Substitutions in a nanobody designed against a NifU C-terminal domain protein

The target was a NIF system FeS cluster assembly NifU C-terminal domain-containing protein from the bacterial candidate phyla, and the sequence used may be one domain of it.

Target sequence: MEQQTKEKFIEEIERVLQVVREGLAMHGGNVELVDCEADTGKVSLRLQGACVGCPMSEMTFKAGIEEALFEMVPSVKEVIQVD

The binder was a 126-residue nanobody, numbered sequentially along its chain and not by an antibody scheme.

Starting design: QVQLVESGGGLVQAGGSLRLSCAVSGRIDSGYLLGWFRQAPGKEREFVATITVGSGIPLYADSVKGRFTISRDTAKNMVFLQMNSLKIEDTALYYCAVHSLWRGFLLTRASAVDYWGQGTQVTVSS

Computed backbone of the complex, before any changes:
Amino acid sequence: MEQQTKEKFIEEIERVLQVVREGLAMHGGNVELVDCEADTGKVSLRLQGACVGCPMSEMTFKAGIEEALFEMVPSVKEVIQVD
Amino acid sequence: QVQLVESGGGLVQAGGSLRLSCAVSGRIDSGYLLGWFRQAPGKEREFVATITVGSGIPLYADSVKGRFTISRDTAKNMVFLQMNSLKIEDTALYYCAVHSLWRGFLLTRASAVDYWGQGTQVTVSS
């Protein structure tokens, strides 16, 4: 049951990230779902491509991705960017 | 400049189906969403479904998942909403909408929509 719950959480997150990736690609960027915790709502993401290495750009993209996840996946409570 | 014209609305019995169409005039590049919102009397416009222009990836409101399907015909520059298992609660004016991913990721908010159609009425009777 916990594995199916985590699998559903991942599916919901990835559905949103697929849309986000279309927007990131316009800037040469991408995003990877590194990990998530269904019981806490914690999501760990890695930014990739041209959006990496500029802290202002990374903060702007992370904030936008976070907003989309909160909007579409209410069980998401925290979004963390990992290196 | 983008214009959106909806069609396919009408009166249908609960449990029935309708297919809405939106003809899009003008060019919409990747980085945009094409979708549907609806507005019941006395309520605000609410998100129904959207699809990415580039990859064709759909997103749905929880209230319509499993019942509605959004799709595109890129050759005819059209977007469709197939609505199955209709409920009385689905009664609303349905709007075609275009939203840009350039200004952020406000995927379901009516305030982020760049272009609206005029709407097509769907009425579900018991």
């Amino acid at each position: 049951m916990e594995q199916q719950t985590k699998e559903k959480f991942i599916e919901e997150i990835e559905r949103v990230l697929q849309v986000v990736r279309e927007g990131l690609a316009m800037h040469g960027g991408n995003v990877e779902l590194v990990d998530c915790e269904a019981d806490t709502g914690k999501v760990s993401l890695r930014l990739q491509g041209a959006c990496v290495g500029c802290p202002m750009s990374e903060m702007t993209f992370k904030a936008g991705i976070e907003e989309a996840l909160f909007e579409m996946v209410p069980s998401v409570k925290e979004v963390i960017q990992v290196d | 400049q983008v214009q959106l014209v909806e069609s396919g609305g009408g009166l249908v019995q609960a449990g029935g189906s309708l297919r809405l169409s939106c003809a899009v005039s003008g060019r919409i590049d990747s980085g945009y969403l094409l979708g549907w919102f609806r507005q019941a009397p006395g309520k605000e416009r609410e998100f129904v479904a959207t699809i990415t222009v580039g990859s064709g990836i759909p997103l749905y409101a929880d209230s319509v998942k499993g019942r509605f399907t959004i799709s595109r015909d890129t050759a005819k520059n059209m977007v469709f909403l197939q609505m199955n298992s209709l409920k009385i609660e689905d009664t609303a004016l349905y709007y075609c909408a275009v939203h840009s991913l350039w200004r952020g990721f406000l995927l379901t908010r009516a305030s982020a929509v760049d272009y609206w159609g005029q709407g097509t009425q769907v009425t579900v009777s018991s």

The site lay on helical stretches of the target, from Glu12 to His27 and from Gly64 to Met72, which the binder approached mainly through CDR2 and CDR3. All structures and outcomes were computed, and none was measured by experiment. Each mutant was made from the best design so far, the incumbent, and compared with it. Substitutions always refer to the binder.

The first mutant was Thr52Trp/Gly54Leu, in CDR2. Thr52 had packed against target Val19 and Glu22 and hydrogen-bonded to the latter, as had the backbone of Gly54. Predicted affinity was severely compromised. No reliable pose emerged, perhaps because tryptophan was too large to replace a small hydroxyl-bearing residue so near the helix.

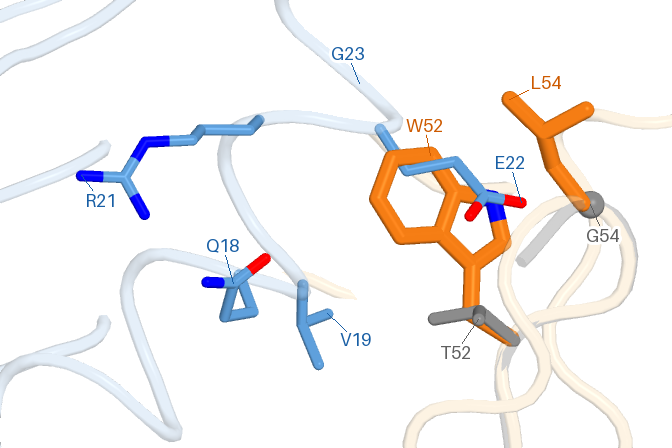
Thr52Trp/Gly54Leu laid onto the earlier pose near target Val19, Glu22 and Gly23, with old side chains gray, new ones orange and target residues blue. Each close-up shows one of several predicted models, with close polar atoms joined by dashes; some don't hold up in repeat predictions, and the text doesn't count them.

Ser30Asp/Leu107Phe changed CDR1 and CDR3. Ser30 had only grazed target Glu22 and Met26, while Leu107 had packed on target Val19 and Ala68 and made a backbone hydrogen bond to Glu71. The modeled complex was stabilized, and this mutant became the incumbent. Phe107 lost the hydrogen bond but added target Met72 to its packing, and binder Leu33 reached target Val19. Asp30 stayed peripheral, so fuller coverage of the hydrophobic patch was the likelier cause, although neither substitution was tested alone.

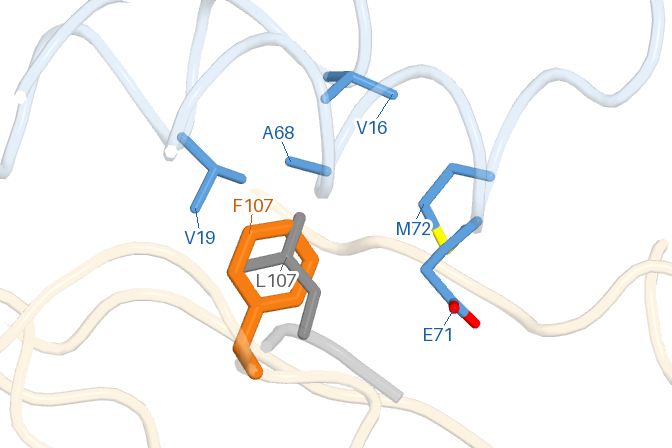
Leu107Phe beside target Val19, Ala68, Glu71 and Met72.

Ile57Thr replaced a CDR2 residue that rested on target Gln18. It was predicted to preserve affinity, and the incumbent stayed. Threonine touched both Gln18 and Val19 of the target, suggesting that a smaller, more polar branched side chain could serve equally well here.

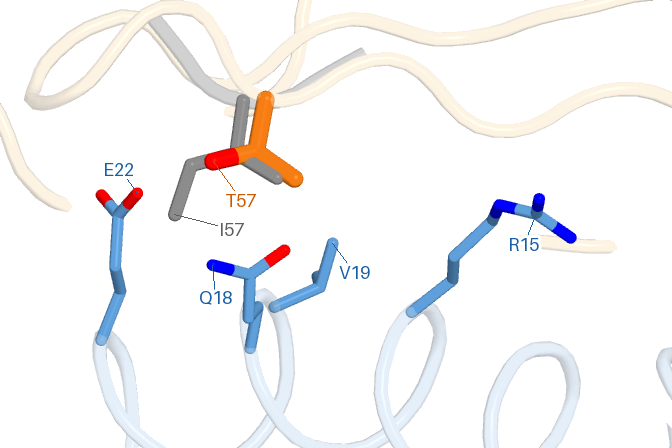
Ile57Thr beside target Gln18, Val19 and Glu22.

Ser55Ile/Leu59Met altered two CDR2 residues. Ser55 had hydrogen-bonded to target Glu22 through backbone and side chain, and Leu59 had covered target Arg15, Val16 and Val19. The computed outcome was a less stable complex. Met59 additionally reached target Met72, but Ile55 traded the side-chain hydrogen bond for packing, and binder Phe107 left target Ala68. Removing a hydroxyl partner from the carboxylate may have outweighed the extra contact.

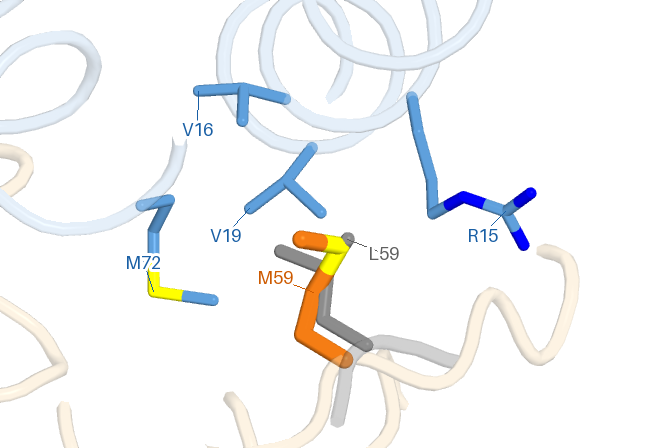
Leu59Met beside target Arg15, Val16, Val19 and Met72.

Thr52Tyr/Ile57Ser changed the threonine that engaged target Val19 and Glu22 and the isoleucine on target Gln18. In predicted binding, it was far inferior to the incumbent. The model gave no dependable pose. Both mutants with an aromatic residue at 52 had now fared this way, which pointed to limited room, though each carried another substitution.

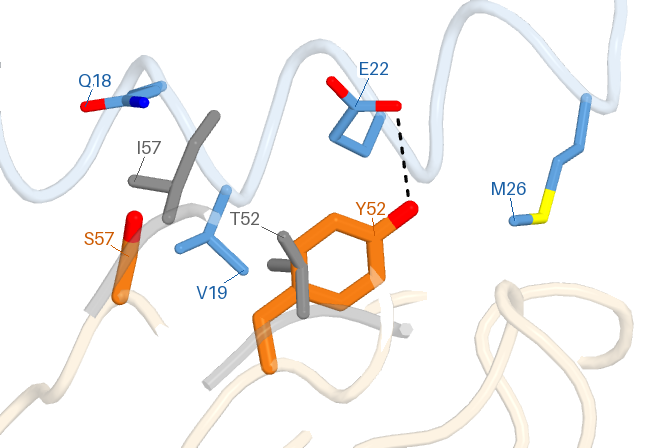
Thr52Tyr/Ile57Ser beside target Gln18, Val19, Glu22 and Met26.

Leu101Met/Thr108Ser lay in CDR3. Leu101 had packed along target Val19, Glu22 and Gly23, and Thr108 had hydrogen-bonded to target Glu71 and touched Met72. Predicted affinity improved, and both substitutions were carried forward. Met101 kept the same partners, and Ser108 kept the hydrogen bond while releasing Met72. Binder Leu59 now reached target Met72, and binder Arg109 packed on target Glu71, so the smaller serine may have let its neighbors settle closer.

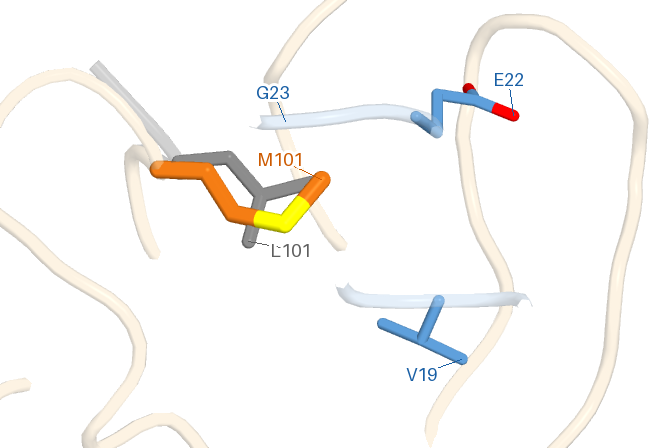
Leu101Met beside target Val19, Glu22 and Gly23.

Gly54Arg/Met101Leu replaced the glycine whose backbone bonded to target Glu22 and restored leucine in place of the methionine on target Val19, Glu22 and Gly23. When it was modeled, the complex was stabilized, giving a new incumbent. Arg54 packed on Glu22 instead of making the backbone bond, and binder Ile57 also reached that glutamate. Leu101 no longer touched Val19. A positive charge beside the acid plausibly helped, although no salt bridge appeared in this model. Position 54 could evidently hold a long side chain.

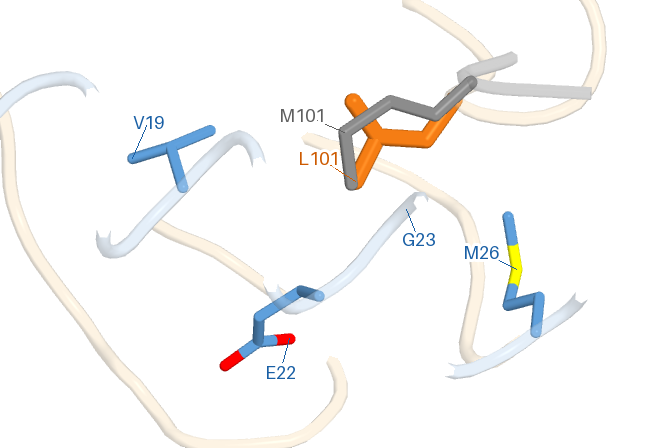
Met101Leu beside target Val19, Glu22, Gly23 and Met26.

Leu59Phe changed only the residue spanning target Arg15, Val16, Val19 and Met72. It was predicted to enhance affinity and became the incumbent. The ring kept the same partners and probably filled the surface between the helices more completely. Salt bridges appeared from binder Arg54 to target Glu22 and from binder Lys65 to target Glu12. These came with binder Asp62 approaching the like-charged Glu12, Phe47 leaving target Met72 and Phe105 leaving target Gly23.

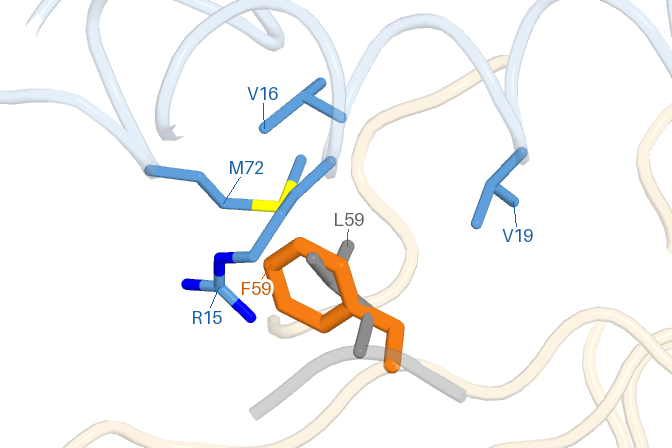
Leu59Phe beside target Arg15, Val16, Val19 and Met72.

Phe105Met replaced the CDR3 ring seated among target Val20, Leu24, Gly64 and Ile65. The substitution destabilized the modeled complex. Methionine gained target Gly23 but lost Ile65. The hollow beside the target's glycines probably suited a broad, rigid ring better than a narrow, flexible chain.

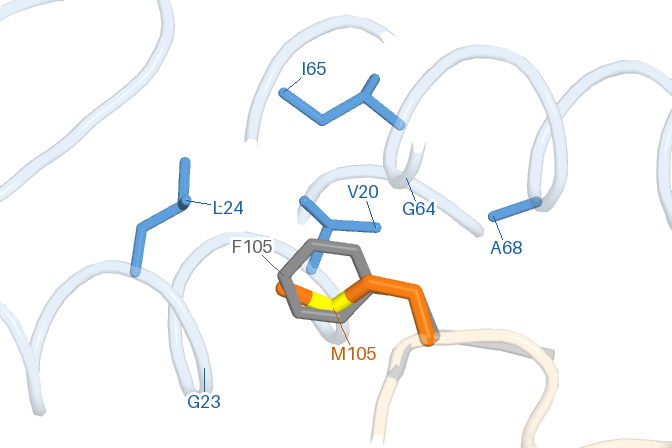
Phe105Met among target Val20, Gly23, Leu24, Gly64 and Ile65.

Ser55Gly/Phe59Arg removed the hydroxyl bonded to target Glu22 and the ring over target Arg15, Val16, Val19 and Met72. Binding was expected to be far inferior to the incumbent's. No trustworthy pose was found. Arginine would put a charge on a hydrophobic patch beside the target's own Arg15, but the lost hydrogen bond could also have contributed.

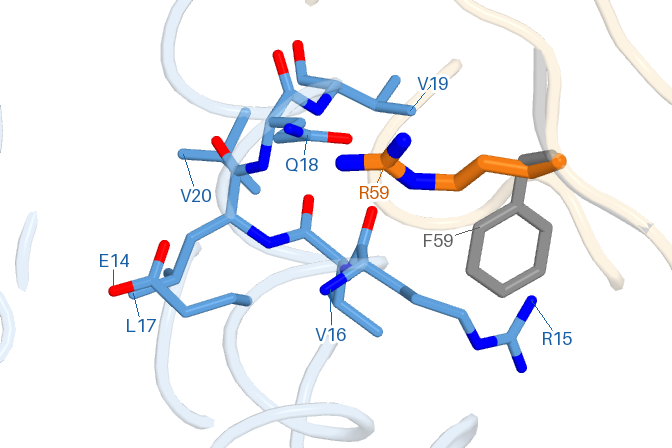
Phe59Arg laid onto the earlier pose near target Arg15, Val16 and Val19.

Phe59Thr changed the same ring by itself. Predicted affinity was heavily compromised. Threonine only brushed target Val19 and Met72 and no longer packed on Arg15 or Val16. New contacts from binder Leu101 to target Val19 and from Phe105 to target Gly23 did not compensate, which suggested that position 59 needed hydrophobic bulk.

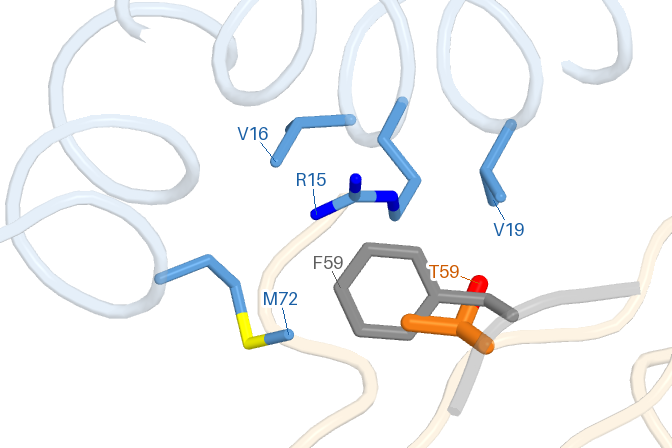
Phe59Thr beside target Arg15, Val16, Val19 and Met72.

Gly56Val/Arg109Leu changed a CDR2 glycine with no steady target contact and the CDR3 arginine that packed on target Glu71 and formed a salt bridge with it. The complex was greatly destabilized in the prediction. No pose could be assigned with confidence. Leucine could not supply the charge pairing, and valine may also have strained a loop that relied on glycine's flexibility.

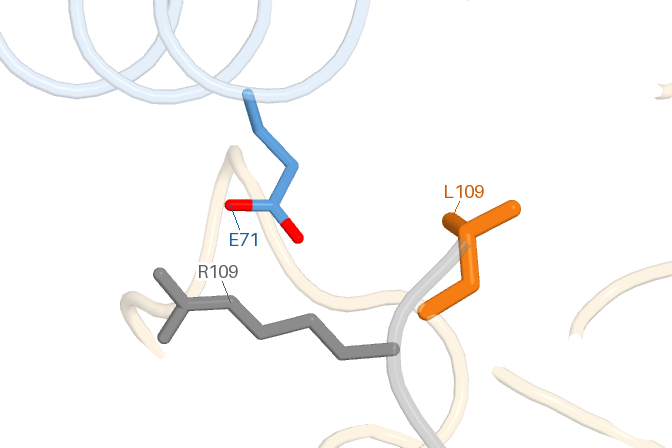
Arg109Leu laid onto the earlier pose near target Glu71.

Phe59Tyr/Trp102Tyr exchanged two aromatic residues, the first on target Arg15, Val16, Val19 and Met72 and the second on target Met26 and His27. It was predicted to preserve affinity and was not adopted. Tyr59 lost Val19 and Tyr102 lost His27, while binder Asp30 came to pack on Met26. Keeping a ring at both positions was apparently enough, though opposing effects could have canceled.

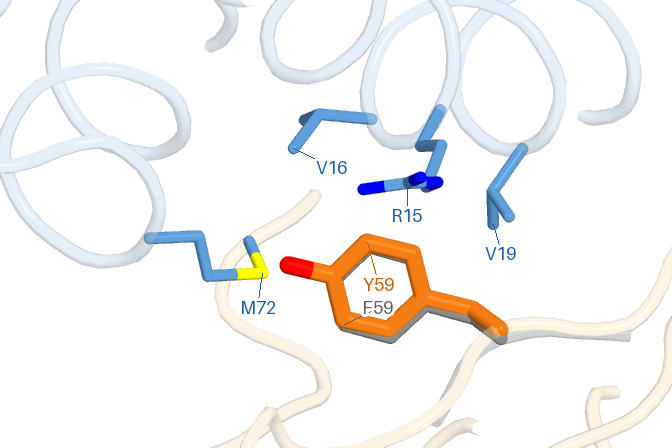
Phe59Tyr beside target Arg15, Val16, Val19 and Met72.

Phe59Leu/Leu106Gly returned leucine to the patch around target Val19 and removed the CDR3 side chain lying on target Glu67 and Glu71. The modeled complex was less stable. Leu59 kept the ring's partners, but Gly106 made no steady contact, and binder Lys65 lost its salt bridge to target Glu12. Binder Phe107 shifted from target Met72 to Ala68. Since leucine had already ranked below phenylalanine at 59, the glycine's share was uncertain.

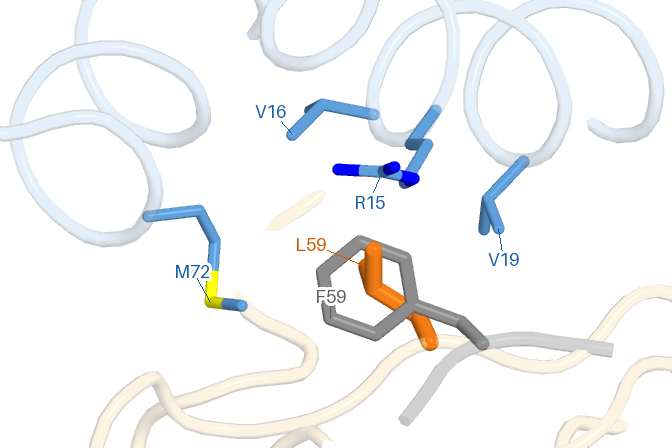
Phe59Leu beside target Arg15, Val16, Val19 and Met72.

Phe105Ile/Ser108Asp replaced the ring among target Val20, Leu24, Gly64 and Ile65 and the serine then touching target Met72. In predicted binding, it fell far below the incumbent. It yielded no reliable pose. Branched isoleucine may have fitted the hollow poorly, and aspartate would bring a negative charge close to target Glu71.

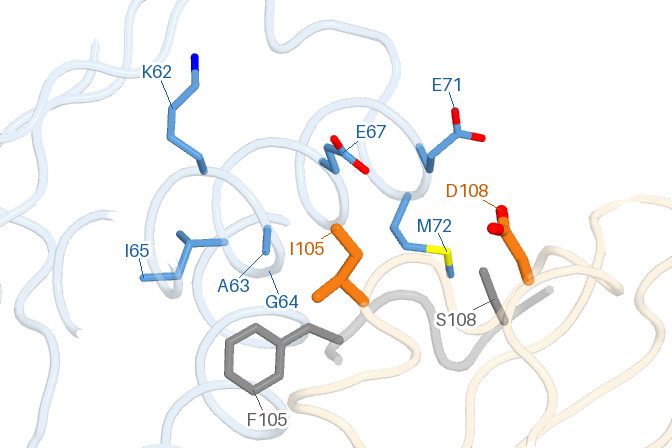
Phe105Ile/Ser108Asp near target Gly64, Ile65, Glu71 and Met72.

Phe59Leu/Leu106Pro again changed the ring over target Val19 and the leucine on target Glu67 and Glu71. Predicted affinity was severely compromised. Pro106 scarcely reached Glu67, and the salt bridges from binder Arg54 and Lys65 were both lost. This mutant differed from Phe59Leu/Leu106Gly only at 106, so proline appeared costlier than glycine, perhaps because it constrained the CDR3 backbone.

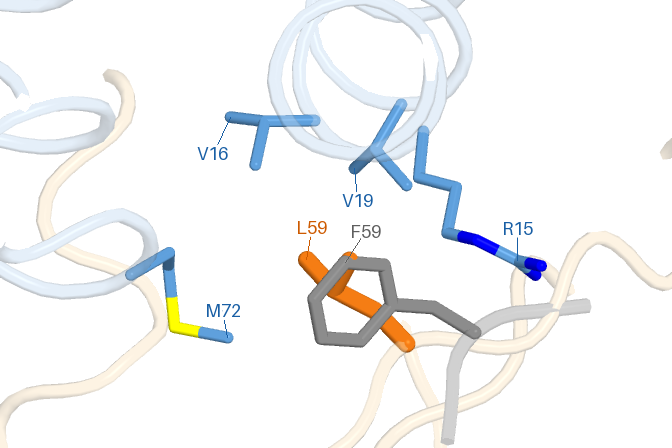
Phe59Leu, from the mutant with Leu106Pro, beside target Arg15, Val16, Val19 and Met72.

Asp30Glu/Leu106Tyr lengthened a residue that grazed target Met26 and replaced the leucine on target Glu67 and Glu71. When it was modeled, the complex was strongly destabilized. Glu30 remained marginal, Tyr106 made only a glancing contact with Glu67, and binder Leu33 left target Val19. Leucine had probably lain along the glutamates' aliphatic stems in a way that glycine, proline and tyrosine could not, though none was tested alone.

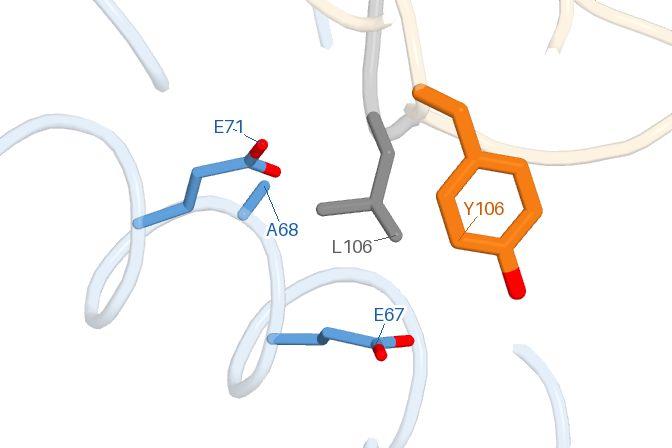
Leu106Tyr beside target Glu67, Ala68 and Glu71.

Phe107Arg replaced the ring on target Val19 and Met72. It was predicted to reduce affinity sharply. No convincing pose remained. Despite the glutamates nearby, this position faced nonpolar surface, where burying a charge was probably expensive.

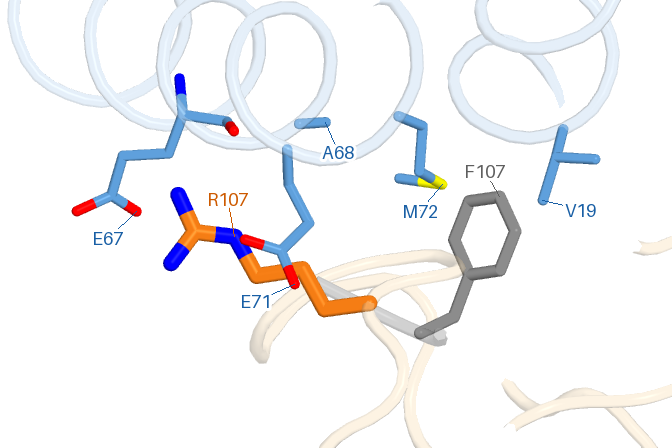
Phe107Arg laid onto the earlier pose near target Val19, Glu67, Ala68, Glu71 and Met72.

Gly31Ile added a side chain to a CDR1 residue that lightly touched target Met26. The computed outcome was a much less stable complex. Ile31 itself gained nothing, but binder Tyr32 now packed on target Glu22 and Gly23 and hydrogen-bonded to the backbone of Val19. Binder Arg54 lost its salt bridge to Glu22, and Ile57 lost its contact there. A rearranged CDR1 may have disturbed the CDR2 contacts around that glutamate.

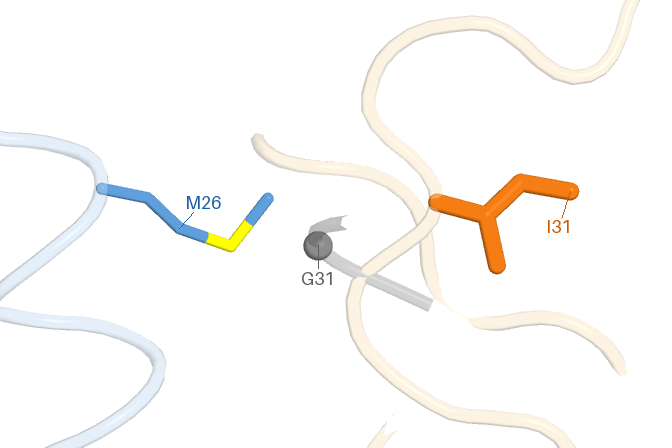
Gly31Ile beside target Met26.

The best design overall was the incumbent established by Leu59Phe, which differed from the start by Ser30Asp/Gly54Arg/Leu59Phe/Leu107Phe/Thr108Ser. Its interface was modeled with confidence, and it was predicted to bind far better than the starting design.

Final design: QVQLVESGGGLVQAGGSLRLSCAVSGRIDDGYLLGWFRQAPGKEREFVATITVRSGIPFYADSVKGRFTISRDTAKNMVFLQMNSLKIEDTALYYCAVHSLWRGFLFSRASAVDYWGQGTQVTVSS

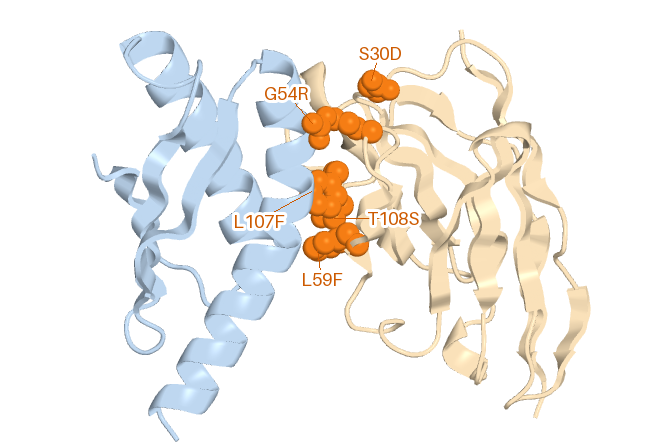
The whole final complex, with the target pale blue, the binder pale orange and side chains that differ from the start as orange spheres.

Overall, the predictions favored a hydrophobic center flanked by partners for the target's glutamates. Phenylalanines at binder positions 59 and 107 covered target Val19 and Met72, and another at 105 sat among target Val20, Leu24, Gly64 and Ile65. The single substitutions at these positions gave the firmest evidence. Binder Leu106 lay along target Glu67 and Glu71, and an aromatic residue at 102 covered target Met26. Target Glu22 was best served by small hydroxyl residues at binder positions 52 and 55 with arginine at 54, and target Glu71 by binder Arg109 with serine at 108, although these preferences came from paired substitutions.

The models tolerated threonine at binder position 57, leucine or methionine at 101, and tyrosines at 59 and 102 together. They disfavored a small polar residue at 59, methionine at 105, arginine at 107 and isoleucine at 31. With less certainty, they also argued against aromatic bulk at 52, arginine at 59, aspartate at 108, replacing Leu106 and removing the charge at 109.